A binder for this site on ribosomal-protein-alanine N-acetyltransferase, from Hyphomicrobiales, faced a mixed chemical problem. Aromatic side chains, which offer surface for packing, lay near acidic and basic groups, which are costly to bury without a partner.

Target sequence: MSGFLFSKTEFVVNPIAVDDSDVLHEIHKKSFYHAWDDATFSAFLTDPRIFGFTAGPIGKPAKVAGFVLCRLVVDEAEILTIAVHPRFRAKGIGHKLMDAVFRYLYQQRAKELFLDVDENNLAALSLYKSFGFGEVGRRPGYYQTDKGHSDALIMRRTIQQQAG

Starting nanobody: QVQLVESGGGLVQPGGSLRLSCAASGSILDLRYVGWYRQAPGEQRESVASMNLYGSTNYADSVKGRFTISRDNAKNTVALQMNSLKPEDTAVYYCHAEGPPGRRMRVYWGQGTQVTVSS

Predicted structure:
């Protein structure tokens, strides 16, 4: 007797485009107490140092399920924000976005990747630890939440380069 | 490199209002943290208000409800709206910013602008 088969939605990762600002704003505001407006996203997306990726279902490239936005200056990069639409959480999208970030940074010969994360954002912390980030500092009271303020953890990941 | 230049200080009566402005010479979106500190004569410099890259704000208890920090990313400015001013708000106010983490992390200060609250 054959069992039953589950069809799973596959996700594709694409570079962020300048005209994505509205959809990034909508996802961002579902994820954060203070979200950037679409004008802020537009300002980032026109900066040549900014890169990022969207994830969406295969066959529906305009339907964005999550994104990551980063900045690279010389050989140091930072994750500015990462968000997954609540409807699409727990489907490995954060992991796919992070894979794309590391693949890009390896190609660019970046040396280090940094981020700030709310000390109480346990899901994001788990994701970052799984990618080898370690805590290297702290910004006291950096985030305002509905329960007051929390610290940002400053995390770092060294990106290995194969020496010539 | 970011240079910070404050304006809007002056003399005001108790209960009055002032709006401080800080112009940044570079993109304000390069900054992780923008804010205002103040220093009264004989006191240590203290944080007054701050805003992170995401718009989260923090205020000293003594100014909460009276002061509002804001920023304009297109104009590269940071502002402090100060309402219901009291004599104890008299100080030099400094624009402050912090850059991204890592070797390019820098701390920036303006030269300060005087606010005097006196009848």
């Amino acid at each position: 007797m054959s069992g039953f088969l589950f069809s799973k939605t596959e996700f594709v990762v694409n570079p962020i485009a300048v005209d994505d600002s509205d959809v990034l704003h909508e996802i961002h505001k579902k994820s954060f107490y203070h979200a950037w407006d679409d004008a802020t996203f537009s300002a980032f997306l026109t900066d040549p140092r900014i890169f990022g990726f969207t994830a969406g279902p295969i066959g529906k490239p305009a339907k964005v399920a999550g994104f990551v936005l980063c900045r690279l200056v010389v050989d140091e990069a930072e994750i500015l924000t990462i968000a997954v639409h609540p409807r699409f959480r727990a489907k490995g999208i954060g992991h796919k976005l992070m894979d794309a970030v590391f693949r890009y940074l390896y190609q660019q010969r970046a040396k280090e990747l940094f981020l700030d994360v709310d000390e109480n954002n346990l899901a994001a912390l788990s994701l970052y630890k799984s990618f080898g980030f370690g805590e290297v500092g702290r910004r006291p009271g950096y985030y305002q939440t509905d329960k007051g303020h929390s610290d940002a953890l400053i995390m770092r990941r060294t990106i290995q380069q194969q020496a010539g | 490199q970011v240079q910070l230049v404050e304006s809007g200080g002056g003399l005001v009566q108790p209960g009055g209002s002032l709006r401080l402005s800080c112009a940044a010479s570079g993109s304000i979106l390069d900054l992780r943290y923008v804010g205002w500190y103040r220093q009264a004569p004989g006191e240590q410099r203290e944080s007054v208000a701050s805003m992170n890259l995401y718009g989260s704000t923090n205020y000293a208890d003594s100014v909460k409800g009276r002061f509002t920090i804001s920023r304009d990313n297109a104009k590269n400015t940071v502002a402090l709206q100060m309402n219901s001013l009291k004599p104890e708000d008299t100080a030099v106010y400094y624009c402050h910013a912090e850059g991204p983490p890592g070797r390019r992390m820098r701390v920036y200060w303006g030269q300060g602008t005087q606010v005097t609250v006196s009848s």

The complexes were modelled, and every binding outcome is a prediction drawn from them. Residues are numbered sequentially along each chain, without an antibody scheme. Each variant was compared with the baseline, the best design so far.

## Variant 1: Y54H/T57L

In the binder's CDR2, Y54 packed against target W36 and Y143 and hydrogen-bonded to the L80 backbone, while the T57 backbone bonded to target Q144 and H149. The variant was predicted to bind more tightly and became the baseline. Both new residues made only light contact, so the gain had no evident structural explanation.

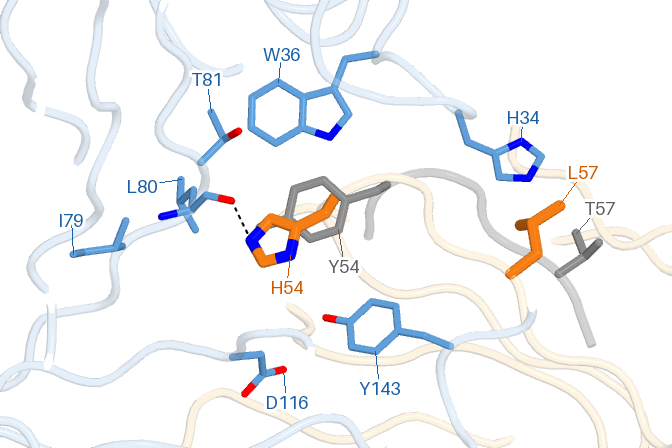
Y54H/T57L near target W36, L80 and Y143, with old side chains gray, new ones orange and target residues blue. The close-ups each come from a single predicted structure, whose polar contacts are dashed; the text goes by what most predictions agree on, which may be fewer bonds.

## Variant 2: R32T/N58G

Binder R32, in CDR1, grazed target E78, D116 and R139 in this baseline, and N58, in CDR2, hydrogen-bonded to the target G141 backbone. Predicted binding was far weaker, with no reliable pose. Removing a positive charge near the acids or a hydrogen-bonding amide could have been responsible.

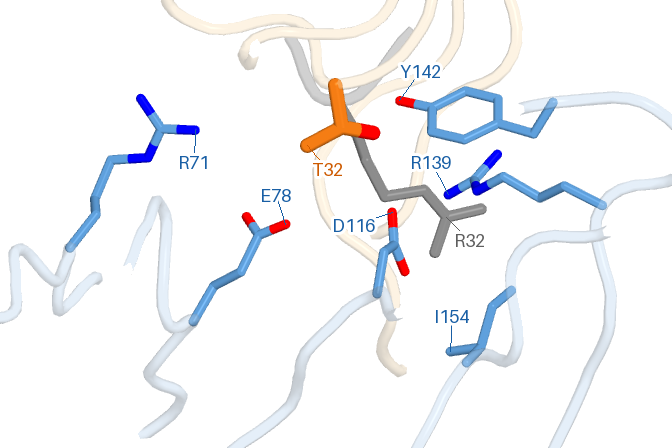
R32T near target E78, D116 and R139.

## Variant 3: D30E/Y59S

Binder D30, in CDR1, formed salt bridges with target R49 and R71, close to the acidic D47; Y59 had no lasting contact. The variant came out behind in the prediction. E30 retained only the R49 bridge, suggesting that the shorter aspartate fitted the arginine pair better, although Y59S may also have contributed.

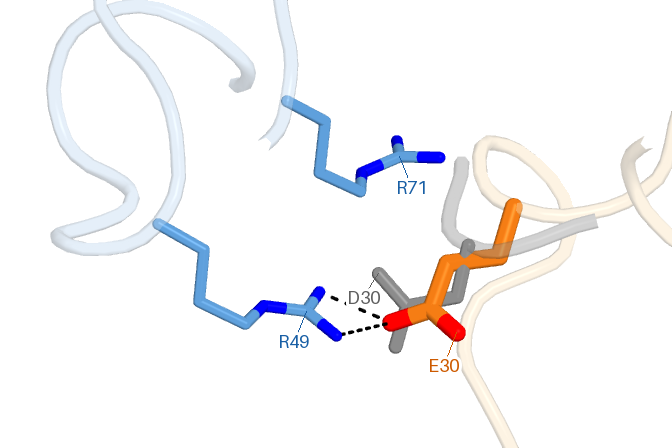
D30E beside target R49 and R71.

## Variant 4: P101L/G102D

In the binder's CDR3, P101 rested on target F114, and G102 brushed E76 and F114. The modelled interface deteriorated sharply. The pose shifted, D102 lay near target E76, and binder R103 lost its salt bridges to D75 and E76. Charge repulsion and the loss of proline's rigidity were both plausible causes.

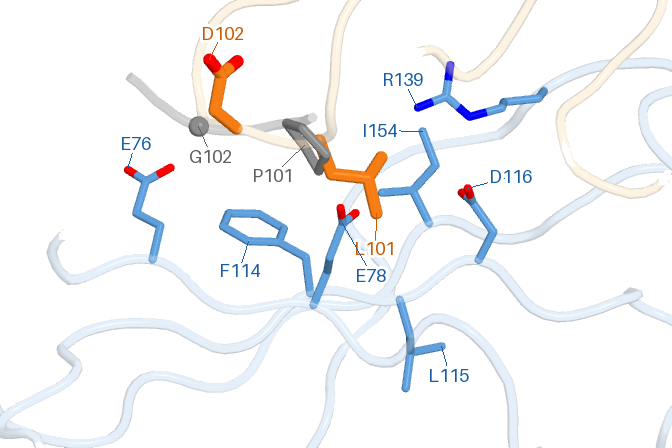
P101L/G102D near target E76, E78 and F114.

## Variant 5: S50D

Binder S50, in CDR2, had no persistent contact with the target. Its substitution was computed to be highly unfavorable, leaving no dependable pose. Lost contacts could not explain this; a carboxylate may have been poorly accommodated among the binder's own side chains.

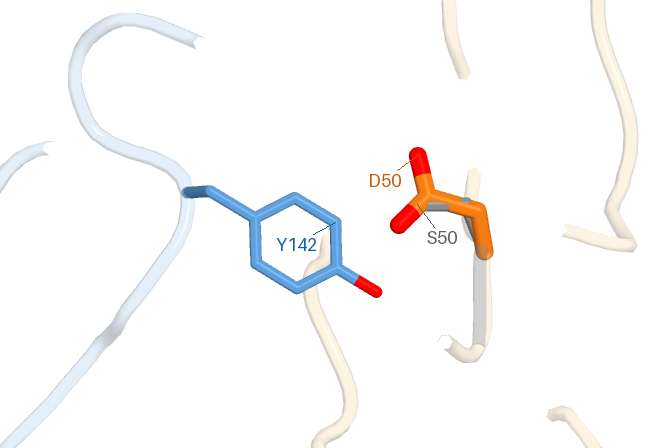
S50D in an overlay with target Y142.

## Variant 6: N58D

The amide of binder N58 hydrogen-bonded to the target G141 backbone. With aspartate, the nanobody was predicted to bind much more weakly and found no credible pose. Aspartate keeps asparagine's shape but adds charge and cannot donate a side-chain hydrogen bond, which probably made it a poor partner for this loop.

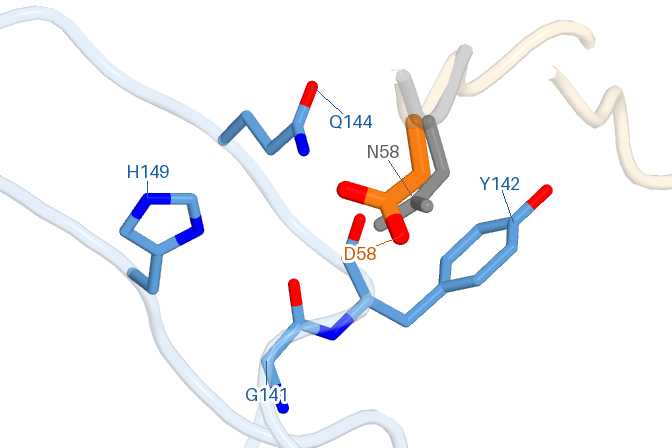
N58D in an overlay with target G141, Y142 and H149.

## Variant 7: N58V/R103F

Alongside the bond from binder N58 to target G141, R103 in CDR3 paired with target D75 and E76. This variant fell far behind in the prediction. It docked differently, with V58 against target R49 and F103 skimming target F32 and D118. The nonpolar replacements presumably could not maintain the polar contacts that oriented the binder.

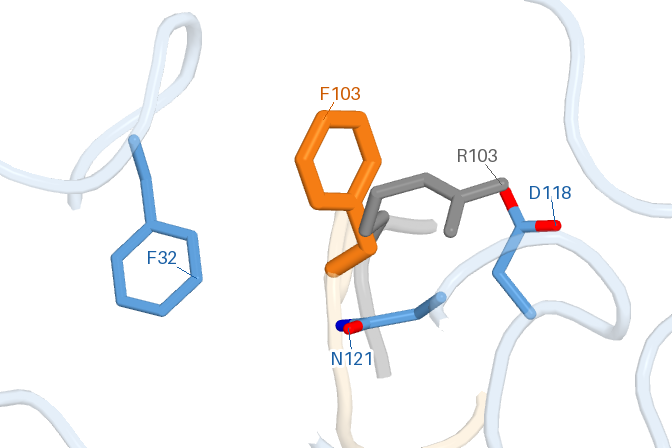
R103F in an overlay with target F32, D118 and N121.

## Variant 8: S50D/E98Y

Binder S50 lacked a regular partner, whereas E98, in CDR3, formed a salt bridge with target R139. Predicted binding was much weaker, and no pose was convincing. S50D alone had done the same, so the cost of removing the E98 charge remained unknown.

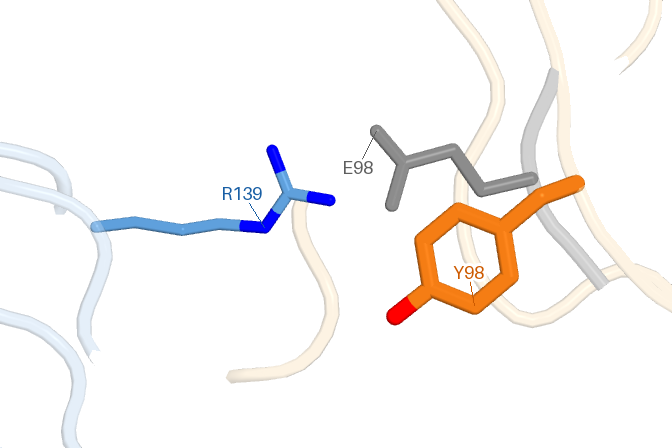
E98Y in an overlay with target R139.

## Variant 9: L31F/M105S

Neither binder L31, in CDR1, nor M105, in CDR3, touched the target consistently. The modelled interface improved, and both substitutions entered the baseline. The new residues also stayed clear of the target, but binder L29 gained packing against target T40, hinting at an indirect adjustment of CDR1.

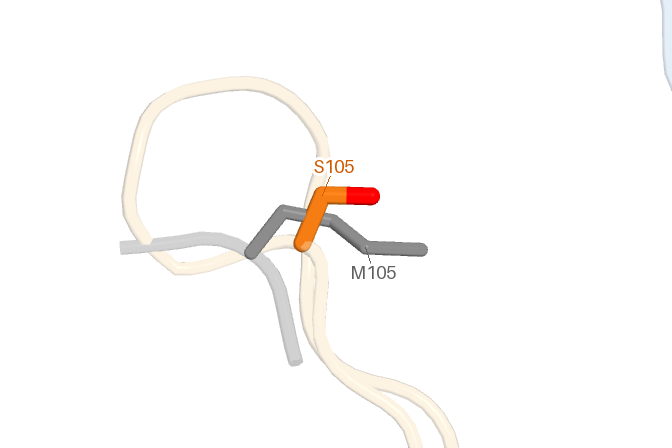
M105S, with no target residue near enough to draw.

## Variant 10: N52L/H54W

In CDR2, binder N52 lay against target Y142 and hydrogen-bonded to its backbone, while H54 now packed on W36 and Y142. The pair was computed to be strongly unfavorable and gave no trustworthy pose. Leucine could not supply that bond, and tryptophan may have crowded the aromatic pocket.

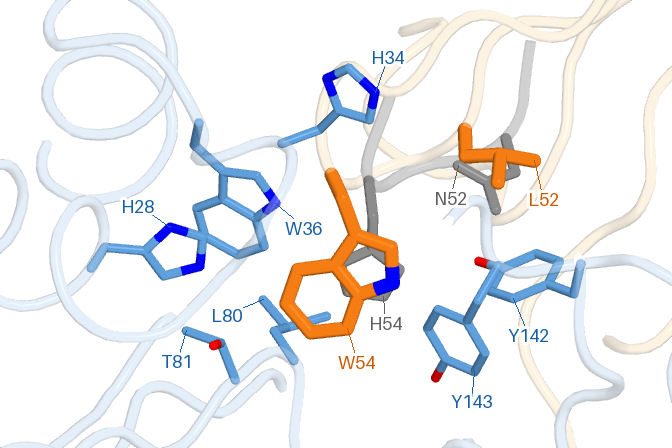
N52L/H54W near target W36, Y142 and Y143.

## Variant 11: Y33L

Binder Y33, in CDR1, packed against target Y142. The leucine variant came out ahead in the prediction and was carried forward. L33 kept the same partner, suggesting that a smaller hydrophobic side chain sufficed without a ring or hydroxyl, though the contacts did not show why it was preferred.

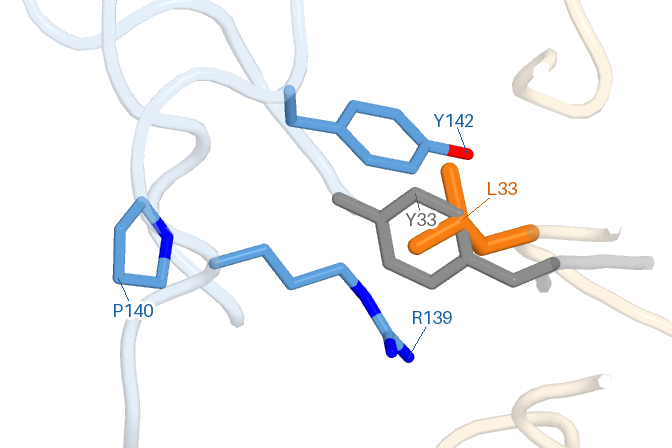
Y33L beside target R139, P140 and Y142.

## Variant 12: D30Q/G99Y

Binder D30 bridged target R49 and R71, and G99, in CDR3, lightly touched R139. Predicted binding was weaker. Q30 made only a backbone hydrogen bond to R71, Y99 added little, and binder R32 and L33 lost their packing on target Y142. As with D30E, reduced pairing with the arginines was a possible cause, though not an isolated one.

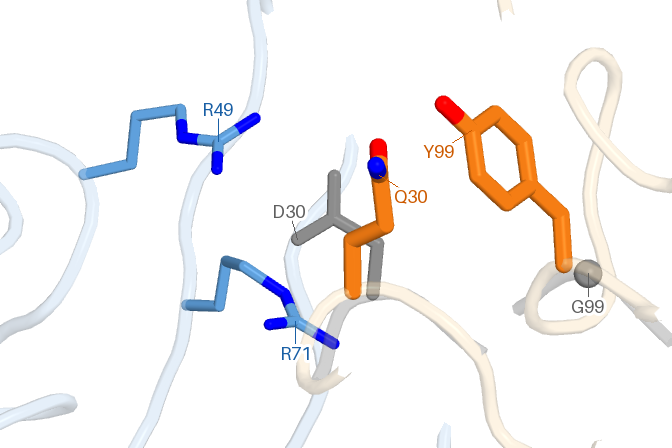
D30Q/G99Y, shown with target R49 and R71.

## Variant 13: S56I/G102H

Binder S56, in CDR2, lay against target Y143 and Q144 and bonded to the Q144 backbone; G102 just reached E76 and F114. The modelled interface deteriorated markedly. Both larger residues gained packing, I56 on target H34 and H102 on V73, E76, E78 and F114. However, the hydrogen bonds from binder positions 56 and 57 to Q144 disappeared, as did the bridge from R103 to target D75. The added bulk apparently did not repay those losses.

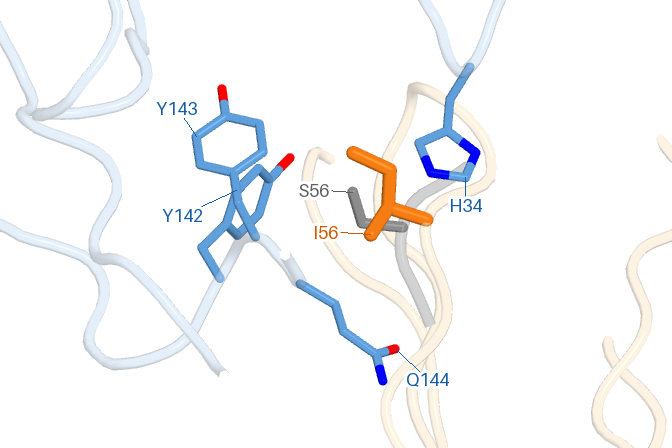
S56I near target H34, Y143 and Q144.

## Variant 14: N58D

In the current baseline, binder N58 packed on target H149 without a steady bond to G141. Aspartate was again computed to be very unfavorable, with no reliable pose. The charge itself may therefore have mattered, beyond any single hydrogen bond.

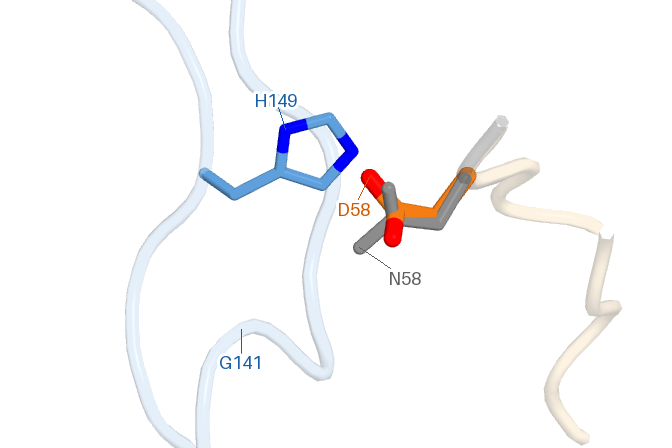
N58D in an overlay with target G141 and H149.

## Variant 15: S56K/L57I

Binder S56 and the L57 backbone both hydrogen-bonded to target Q144, and L57 also to H149. The variant was predicted to bind far more weakly. K56 packed on target H34 and Y143, but those bonds vanished, the pose moved, and binder N52 lost its bond to target Y142. As with S56I, a larger residue may have disturbed the close approach of the two loops.

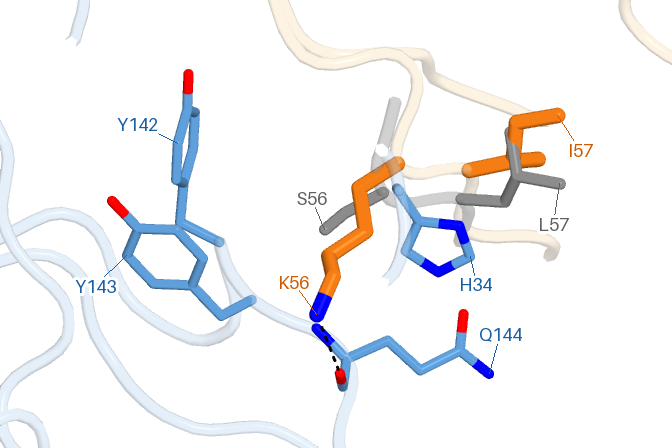
S56K/L57I near target H34, Y143 and Q144.

## Variant 16: L29Q/E98H

Binder L29 packed on target T40 and F44, with its backbone bonded to R71, while E98 paired with target R139. Predicted binding dropped steeply, and the model settled on no clear pose. A polar amide on the hydrophobic helix face, the missing carboxylate, or both could account for this.

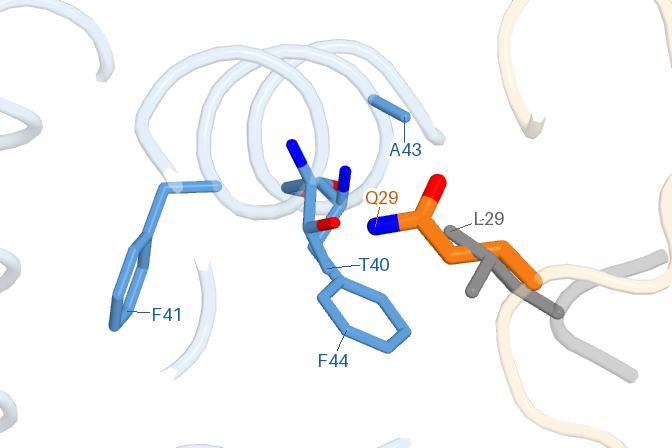
L29Q in an overlay with target T40, A43 and F44.

## Variant 17: N58Y/G102N

Binder N58 rested on target H149, and G102 grazed E76 and F114. The variant came out far behind in the prediction. In a shifted pose, Y58 scarcely reached H149, N102 packed on E76 and F114, and binder R103 lost its D75 salt bridge and its backbone bond to E76. Every variant replacing G102 lost that bridge, suggesting little room for a side chain, although each carried a second substitution.

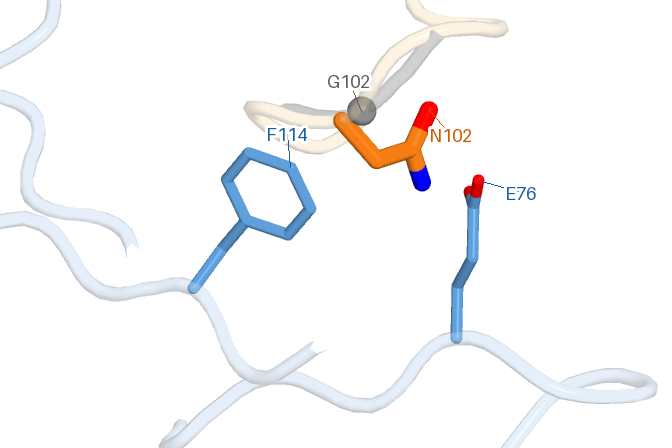
G102N beside target E76 and F114.

## What the predictions favor

The best design was variant 11, combining L31F/Y33L/Y54H/T57L/M105S. It was predicted to bind far more tightly than the starting nanobody, with moderate confidence in its modelled interface.

Final nanobody: QVQLVESGGGLVQPGGSLRLSCAASGSILDFRLVGWYRQAPGEQRESVASMNLHGSLNYADSVKGRFTISRDNAKNTVALQMNSLKPEDTAVYYCHAEGPPGRRSRVYWGQGTQVTVSS

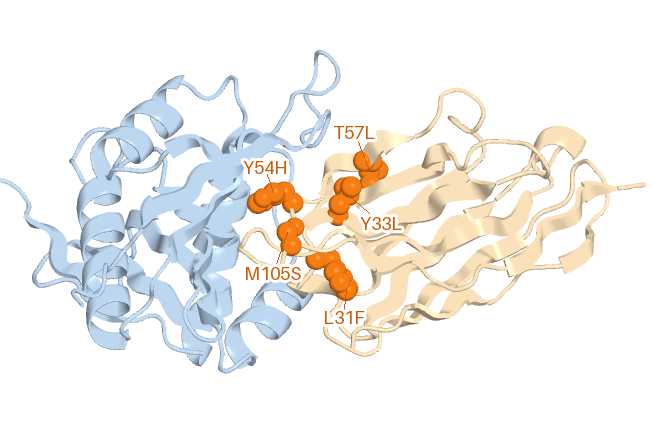
The final complex, with the target pale blue, the binder pale orange and substituted side chains as orange spheres.

The predictions favored matching the target's charges patch by patch: binder D30 for target R49 and R71, E98 for R139, R32 for E78 and D116, and R103 for D75 and E76. Hydrophobic packing came from binder L29 on target T40 and F44, L33 on Y142, L53 and H54 on W36, and P101 on F114 and I154. The target loop from G141 to H149 was best met by compact, neutral polar residues, binder N52, S56 and N58, together with backbone hydrogen bonds from position 57.

The clearest things to avoid were aspartates at binder positions 50 and 58. Evidence from paired substitutions also argued against enlarging S56 or G102, neutralizing the charged partners, or trading hydrogen bonds for extra packing.